User: The target is a DUF4440 domain-containing protein from Thermosporothrix, and the starting design is a helical minibinder of 94 residues.

Target sequence: MENVATIDEQAIRSLYQQLIDAWNNGDGQAYGAVFTEDASYVDVTGTNTQGRHAISASHQHMFQTFLKGSQLVATITSIRFLRPDVALLHVLGNTLLPGQTELAPDRATMETAIAVKEQGKWLFAALQNTRIMQMPPRQ

Starting design: MSVVERLIELLEELVELADSDASEEEIEKFEKEAKKFFDKHLKEVEDSEFREEFRYRVRDKAREIYKAMYKYYEKAKTEESKELVNAMFRFIFV

The predicted pose of the binder on its target:
Amino acid sequence: MENVATIDEQAIRSLYQQLIDAWNNGDGQAYGAVFTEDASYVDVTGTNTQGRHAISASHQHMFQTFLKGSQLVATITSIRFLRPDVALLHVLGNTLLPGQTELAPDRATMETAIAVKEQGKWLFAALQNTRIMQMPPRQ
Amino acid sequence: MSVVERLIELLEELVELADSDASEEEIEKFEKEAKKFFDKHLKEVEDSEFREEFRYRVRDKAREIYKAMYKYYEKAKTEESKELVNAMFRFIFV
Repeated sequence: MENVATIDEQAIRSLYQQLIDAWNNGDGQAYGAVFTEDASYVDVTGTNTQGRHAISASHQHMFQTFLKGSQLVATITSIRFLRPDVALLHVLGNTLLPGQTELAPDRATMETAIAVKEQGKWLFAALQNTRIMQMPPRQ
Repeated sequence: MSVVERLIELLEELVELADSDASEEEIEKFEKEAKKFFDKHLKEVEDSEFREEFRYRVRDKAREIYKAMYKYYEKAKTEESKELVNAMFRFIFV
């Protein structure tokens, strides 16, 4: 009951909240700002977007097109420090589309992220998103 | 023909149009057909189980379809065409 999340764990949770806020505001620049300059972003299609600038630009495009008005709903399920300045995260996510009030099961994702501490600041160096597969379709 | 199979055929036509110098008439015909499909089958395409079956059936072509829809969007000349593609993106890939 007296255990408290470390300052580093709190910073990482705050960093992920900034990512959520950027998504929900449709702000690609703010989205990319949570990443290191040379970060790798792998989406559910397996496409690797390399570098902060490219991550910002691709998300800005999506927020202006097919993700417009969507909300990212996400819960960090684990944070594990591999080293004092490197953390591995798992995040359960979903996307709520405009006009919908319930999350669709087939939009559920498990995300793996690597956070690194550079000059006292935590940033994401890698993020890979995996769609959680439901029961196989009937034949 | 199942609803998912009809959607696959529709998307294969989109791929062909995206890779060609399709005429305005060909584009208009495709988009009328696409709108008719979504008007008739909106309930099915908004169903999670339907989308899972679709993704499974096109798993070997998913990246090709994704790229074709992006290319089609960039070629689209009307807001109606852009909104059709955006709706298809959301139902299929989001």

What is the site like?

Advisor: It combines nonpolar target residues, including M62, F66, L97 and M133, with polar T45 and H61 and charged D43, D106, R107 and R131. The binder faces it with helices 3, 4 and 5. All structures and outcomes here are computed rather than measured, with binding predicted from a model's rating of the interface.

User: What happens with S to R at position 48, R to Q at position 55 and F to L at position 91?

Advisor: The variant is predicted to bind far worse than the starting design. Originally, S48 hydrogen-bonds to target D106 and R55 forms a salt bridge with it, both from helix 3, while F91 in helix 5 has no lasting contact. Disturbing the partners of D106 is a plausible cause, but the variant has no reliable placement and the mutations cannot be separated.

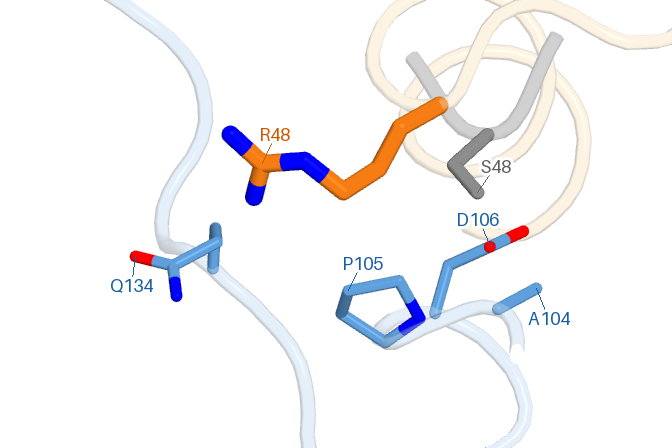
S to R at position 48 near target P105 and D106, with the old side chain gray, the new one orange and target residues blue. Only one of the repeated predictions is pictured each time, with dashes for its possible hydrogen bonds; the text follows the consensus of the predictions, so the two can differ.

User: And E to R at position 52 with R to M at position 63?

Advisor: This pair underperforms in silico. E52 in helix 3 hydrogen-bonds to the backbone of target Q134, and R63 in helix 4 to target T47 and the T45 backbone. One mutation reverses a charge and the other removes hydrogen-bond donors. Either could matter, and the new contacts are uncertain.

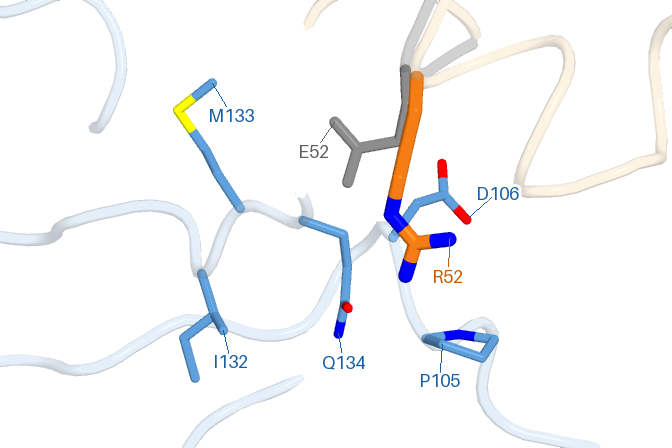
E to R at position 52, near target D106 and Q134.

User: What about R to K at position 90, in helix 5?

Advisor: It is computed to be highly unfavorable. R90 lies against target F66 and L97, whereas the lysine variant finds no dependable pose. The charge is unchanged, so arginine's reach or flat guanidinium group may be what counts.

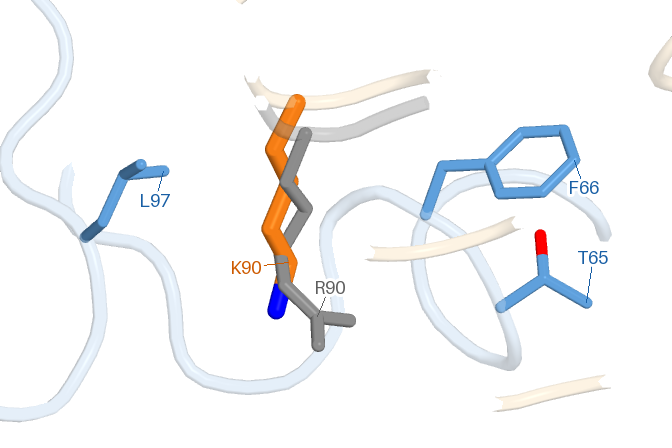
R to K at position 90, near target F66 and L97.

User: How does V to A at position 4 with F to I at position 93 fare?

Advisor: It is a far better predicted binder and becomes the best design so far. Position 4 in helix 1 makes no regular target contact either way. In helix 5, I93 keeps the backbone hydrogen bond to target R131 and adds packing on target T45. Binder Y66 also reaches T45, while binder Y70 stops packing on target H61. A compact, branched side chain may fit better here, though neither mutation is tested alone.

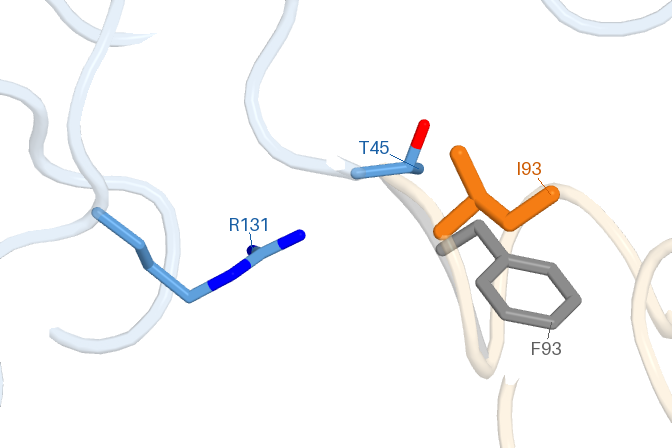
F to I at position 93, beside target T45 and R131.

User: With those carried forward, what about F to E at position 89 and I to P at position 92?

Advisor: The variant is far inferior by the score. F89 rests on target F66, while I92 only grazes target R131. No trustworthy pose emerges, but glutamate would put a charge against an aromatic ring, and proline could disrupt helix 5.

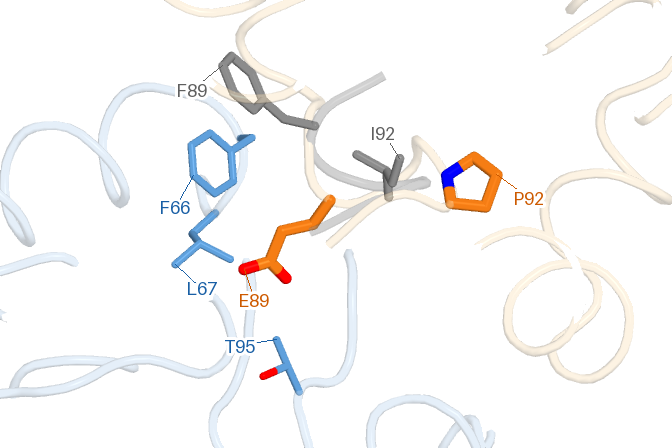
F to E at position 89 and I to P at position 92, overlaid on the earlier design's pose near target F66 and L67.

User: And N to V at position 86 with F to P at position 89?

Advisor: Predicted binding is much worse. Before the mutations, N86 touches target T65 and F66, and F89 touches F66; afterward the placement is uncertain. Proline removes the ring and may bend helix 5, although valine's effect is not isolated.

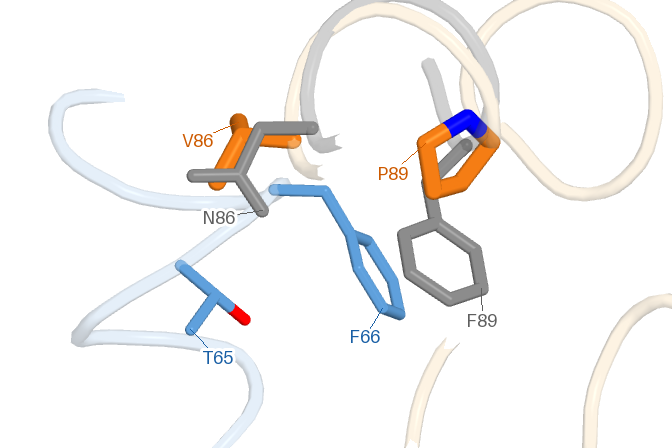
N to V at position 86 and F to P at position 89, near target T65 and F66.

User: What do Y to R at position 56 and V to Y at position 94 do?

Advisor: Together they are computed to be strongly unfavorable. In helix 3, R56 trades packing on target P137 for a hydrogen bond to the target Q134 backbone. At the binder's tip, Y94 gains a hydrogen bond to target T95 but loses valine's contact with target F66 and its backbone bond to target R131. Binder I93 also leaves target T45, so the larger ring may displace the end of the chain.

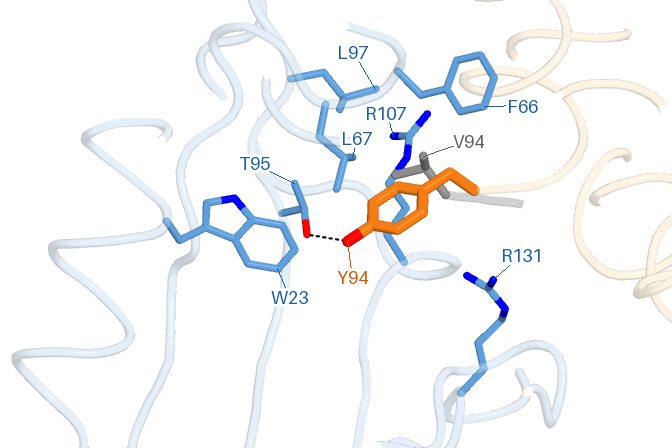
V to Y at position 94, among target F66, L67, T95, R107 and R131.

User: What about R to K at position 55 alone?

Advisor: It underperforms by a wide margin in silico. R55 forms a salt bridge with target D106, hydrogen-bonds to its backbone and lies against target R131. Lysine keeps the charge but is shorter, with fewer hydrogen-bond donors. That may matter in this design, though there is no reliable pose to show it.

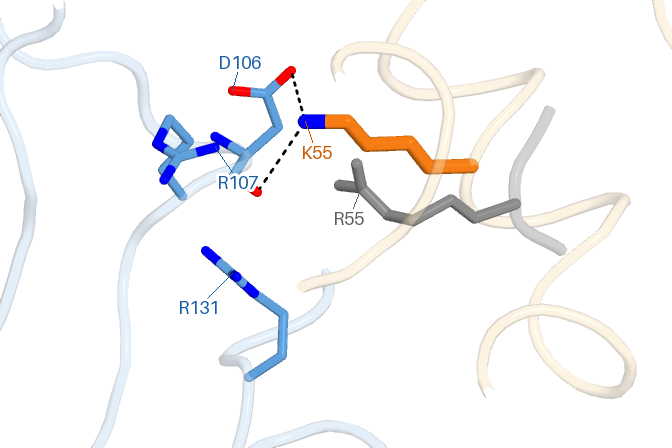
R to K at position 55, near target D106, R107 and R131.

User: And E to S at position 52, R to K at position 55 and N to V at position 86?

Advisor: This variant is predicted to bind better and becomes the best design so far. S52 gives up glutamate's contacts with target Q134 and only brushes target D106. K55 keeps arginine's salt bridge and hydrogen bond with D106. V86 leaves target T65 but offers target F66 a nonpolar partner. Binder Y66, Y70 and Y73 gain packing on target M62, H61 and T65, respectively. Since K55 alone is computed to be unfavorable, its effect evidently depends on the accompanying mutations.

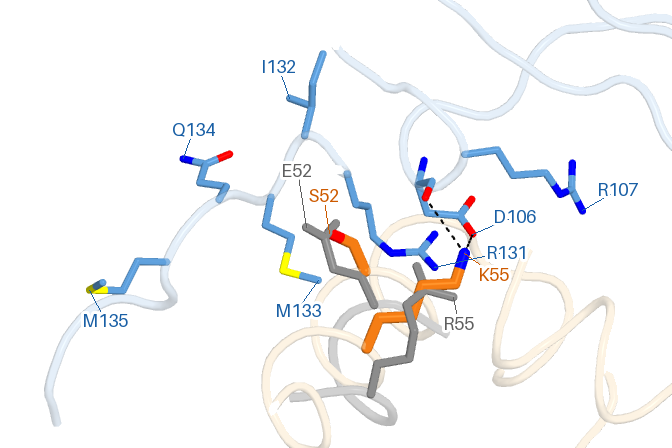
R to K at position 55 and E to S at position 52, near target D106, R131 and Q134.

User: Keeping all three, what about S to Q at position 48, R to Y at position 51 and Y to D at position 70?

Advisor: The result is a much poorer predicted binder. In helix 3, Q48 and Y51 still touch target D106, but serine's hydrogen bonds and arginine's salt bridge to it are gone. In helix 4, D70 hydrogen-bonds to target H61 in place of tyrosine's packing. Leaving D106 with fewer polar partners is one likely cost.

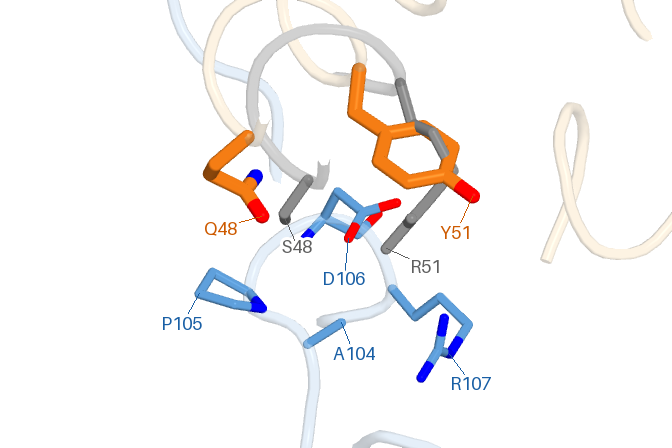
S to Q at position 48 and R to Y at position 51, beside target P105, D106 and R107.

User: How about K to A at position 55 with E to N at position 74?

Advisor: They are computed to be very unfavorable. Alanine cannot keep lysine's bonds to target D106 and only skims target R131 and M133. N74 in helix 4 loses glutamate's hydrogen bond to target H61, and binder V94 loses its backbone bond to R131. These losses probably share the blame.

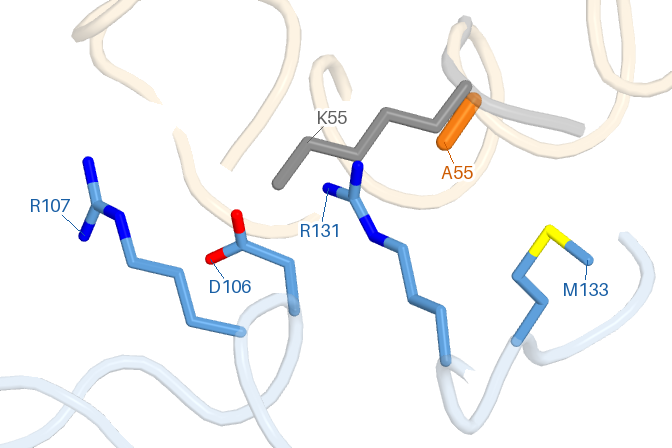
K to A at position 55, near target D106, R131 and M133.

User: And E to Y at position 53 with V to L at position 86?

Advisor: By the score, the variant is greatly inferior. Y53 in helix 3 packs on target P136 and P137, where glutamate hardly reached P136, and L86 adds target T65 to its F66 contact. Binder E74 loses its bond to target H61, but the contacts do not explain so large a drop.

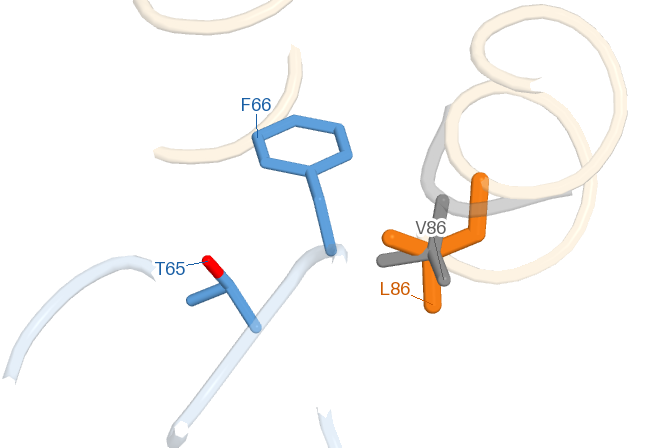
V to L at position 86, beside target T65 and F66.

User: What does Y to W at position 56 do?

Advisor: Predicted binding is about the same, so tyrosine stays. Both rings rest on target M133, M135 and P136, suggesting that either aromatic suits this nonpolar stretch.

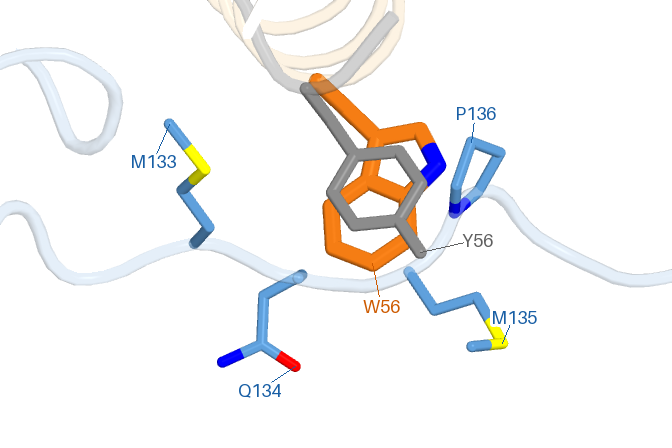
Y to W at position 56, beside target M133, M135 and P136.

User: What about K to E at position 55 with E to N at position 74?

Advisor: The pair heavily underperforms in silico. E55 forms salt bridges with target R107 and R131 but gives up lysine's bonds to target D106, and N74 again loses the bond to target H61. Pairing with the arginines looks attractive, yet apparently does not offset the combined losses.

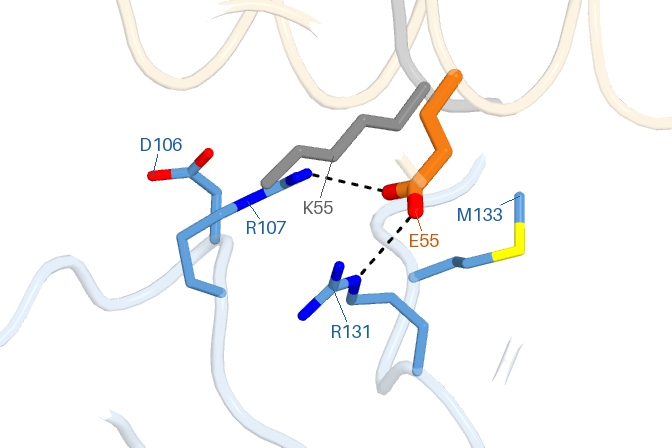
K to E at position 55, among target D106, R107 and R131.

User: And Y to M at position 56?

Advisor: It is predicted to bind worse. Methionine keeps the contacts with target M133 and M135 but misses P136. Since tryptophan is tolerated, a broad ring seems to cover this surface better than a slender chain.

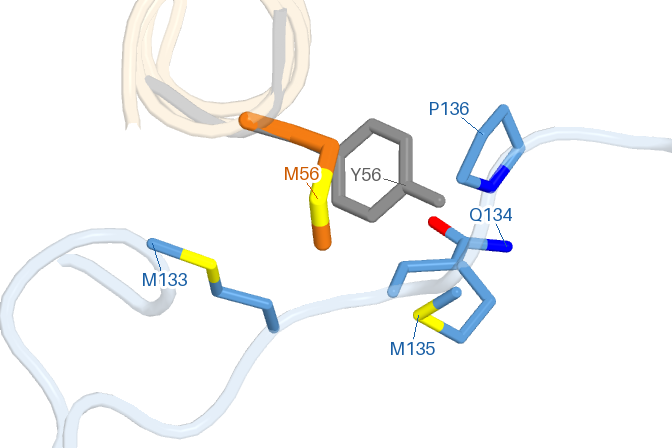
Y to M at position 56, near target M133, M135 and P136.

User: What happens with A to S at position 62 and V to I at position 86?

Advisor: The variant is roughly level by the score, and neither mutation is kept. In helix 4, serine only grazes target T45, as alanine does. I86 keeps target F66 and adds T65, to no evident benefit. Both are modest changes in size, which may be why they are tolerated.

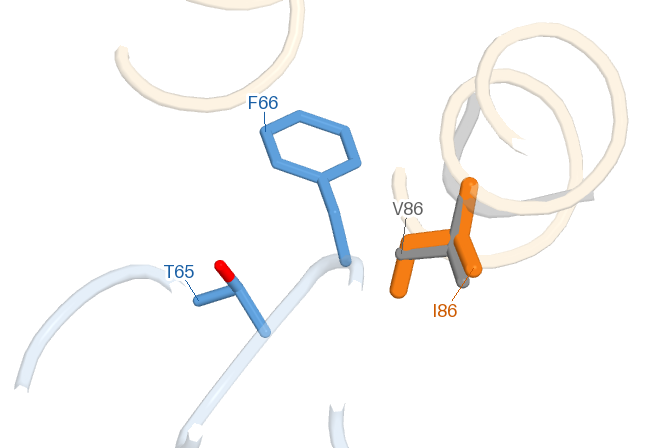
V to I at position 86, beside target T65 and F66.

User: And K to D at position 55 with A to F at position 62?

Advisor: This is a far poorer predicted binder. D55 pairs with target R107 and R131 but puts a negative charge beside target D106, replacing a salt bridge with likely repulsion. Binder F62 gains packing on target V44 and T45, while binder Y66 loses target M62. The bulky ring could therefore contribute too.

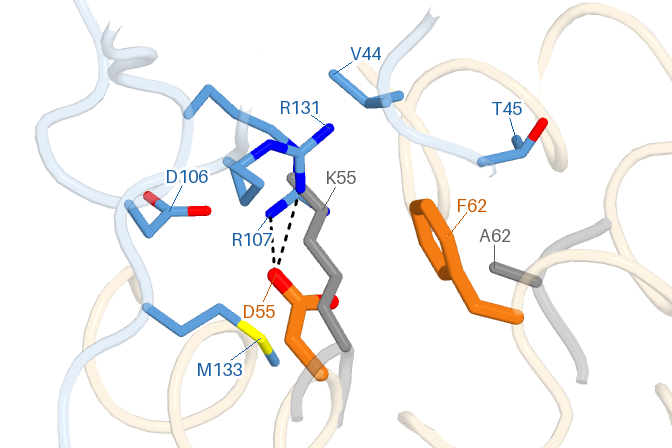
K to D at position 55 and A to F at position 62, near target V44, T45, D106, R107 and R131.

User: What about R to E at position 90?

Advisor: Predicted binding becomes much worse. R90 hydrogen-bonds to the backbone of target F66 and K68 and lies on L97 and P98. Glutamate keeps only the L97 contact and cannot donate hydrogen bonds to backbone carbonyls. Together with the earlier lysine result, this suggests a need for arginine itself, beyond its charge.

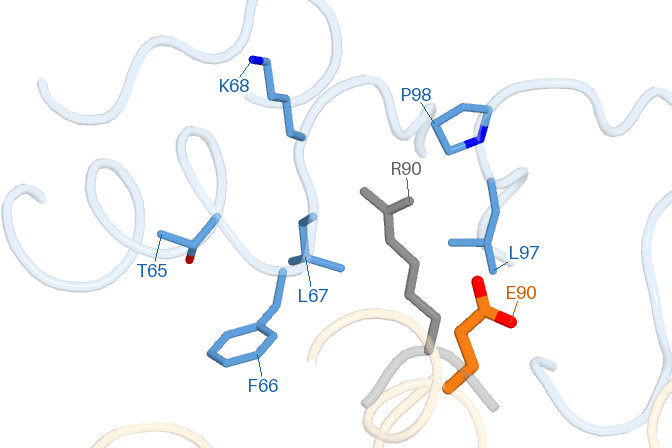
R to E at position 90, near target F66, K68, L97 and P98.

User: How does Y to K at position 66 fare?

Advisor: It outperforms in silico and becomes the best design so far. From helix 4, K66 keeps tyrosine's packing on target T45 and trades target M62 for a salt bridge with target D43. Binder Y70 picks up target M62 and F66, and binder A62 settles against T45. Lysine seems to add charge pairing while a neighbor covers the vacated nonpolar surface.

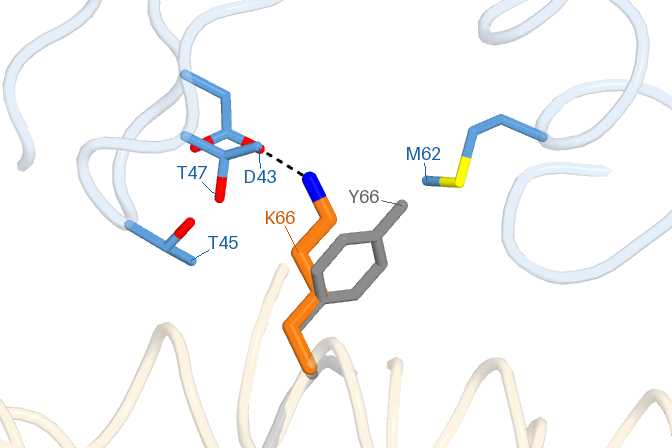
Y to K at position 66, near target D43, T45 and M62.

User: Which design is best overall?

Advisor: That variant is, with a confidently modelled interface and far better predicted binding than the start. It carries V to A at position 4, E to S at position 52, R to K at position 55, Y to K at position 66, N to V at position 86 and F to I at position 93.

Final sequence: MSVAERLIELLEELVELADSDASEEEIEKFEKEAKKFFDKHLKEVEDSEFRSEFKYRVRDKAREIKKAMYKYYEKAKTEESKELVVAMFRFIIV

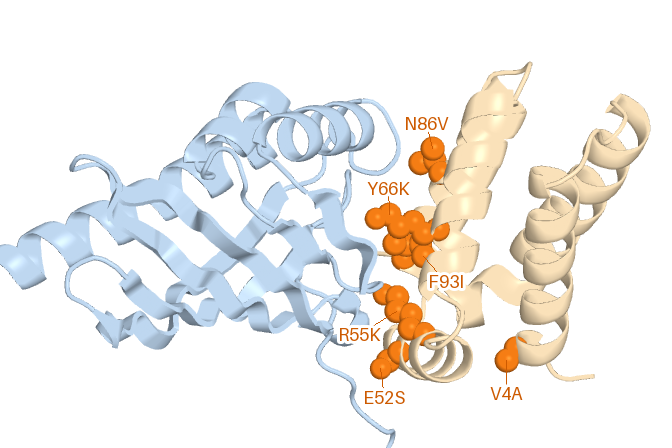
The final complex, with the target pale blue, the binder pale orange and side chains that differ from the start as orange spheres.

User: So what does this target want from a binder?

Advisor: The predictions favor surrounding target D106 with a small hydrogen-bonding residue at binder position 48 and positive side chains at 51 and 55, with lysine at 55 favored only alongside S52 and V86. They favor an aromatic at 56 for the target's M133 and M135, and lysine at 66 for its D43. Around target F66, the best design uses aromatics at 70, 73 and 89, a branched nonpolar residue at 86 and arginine at 90. Compact I93 and V94 finish the interface, with backbone hydrogen bonds to target R131.

The predictions argue against replacing R90 or putting methionine at 56. Less certainly, because these come with other mutations, they disfavor alanine or acids at 55, proline in helix 5 and bulky rings at 62 or 94.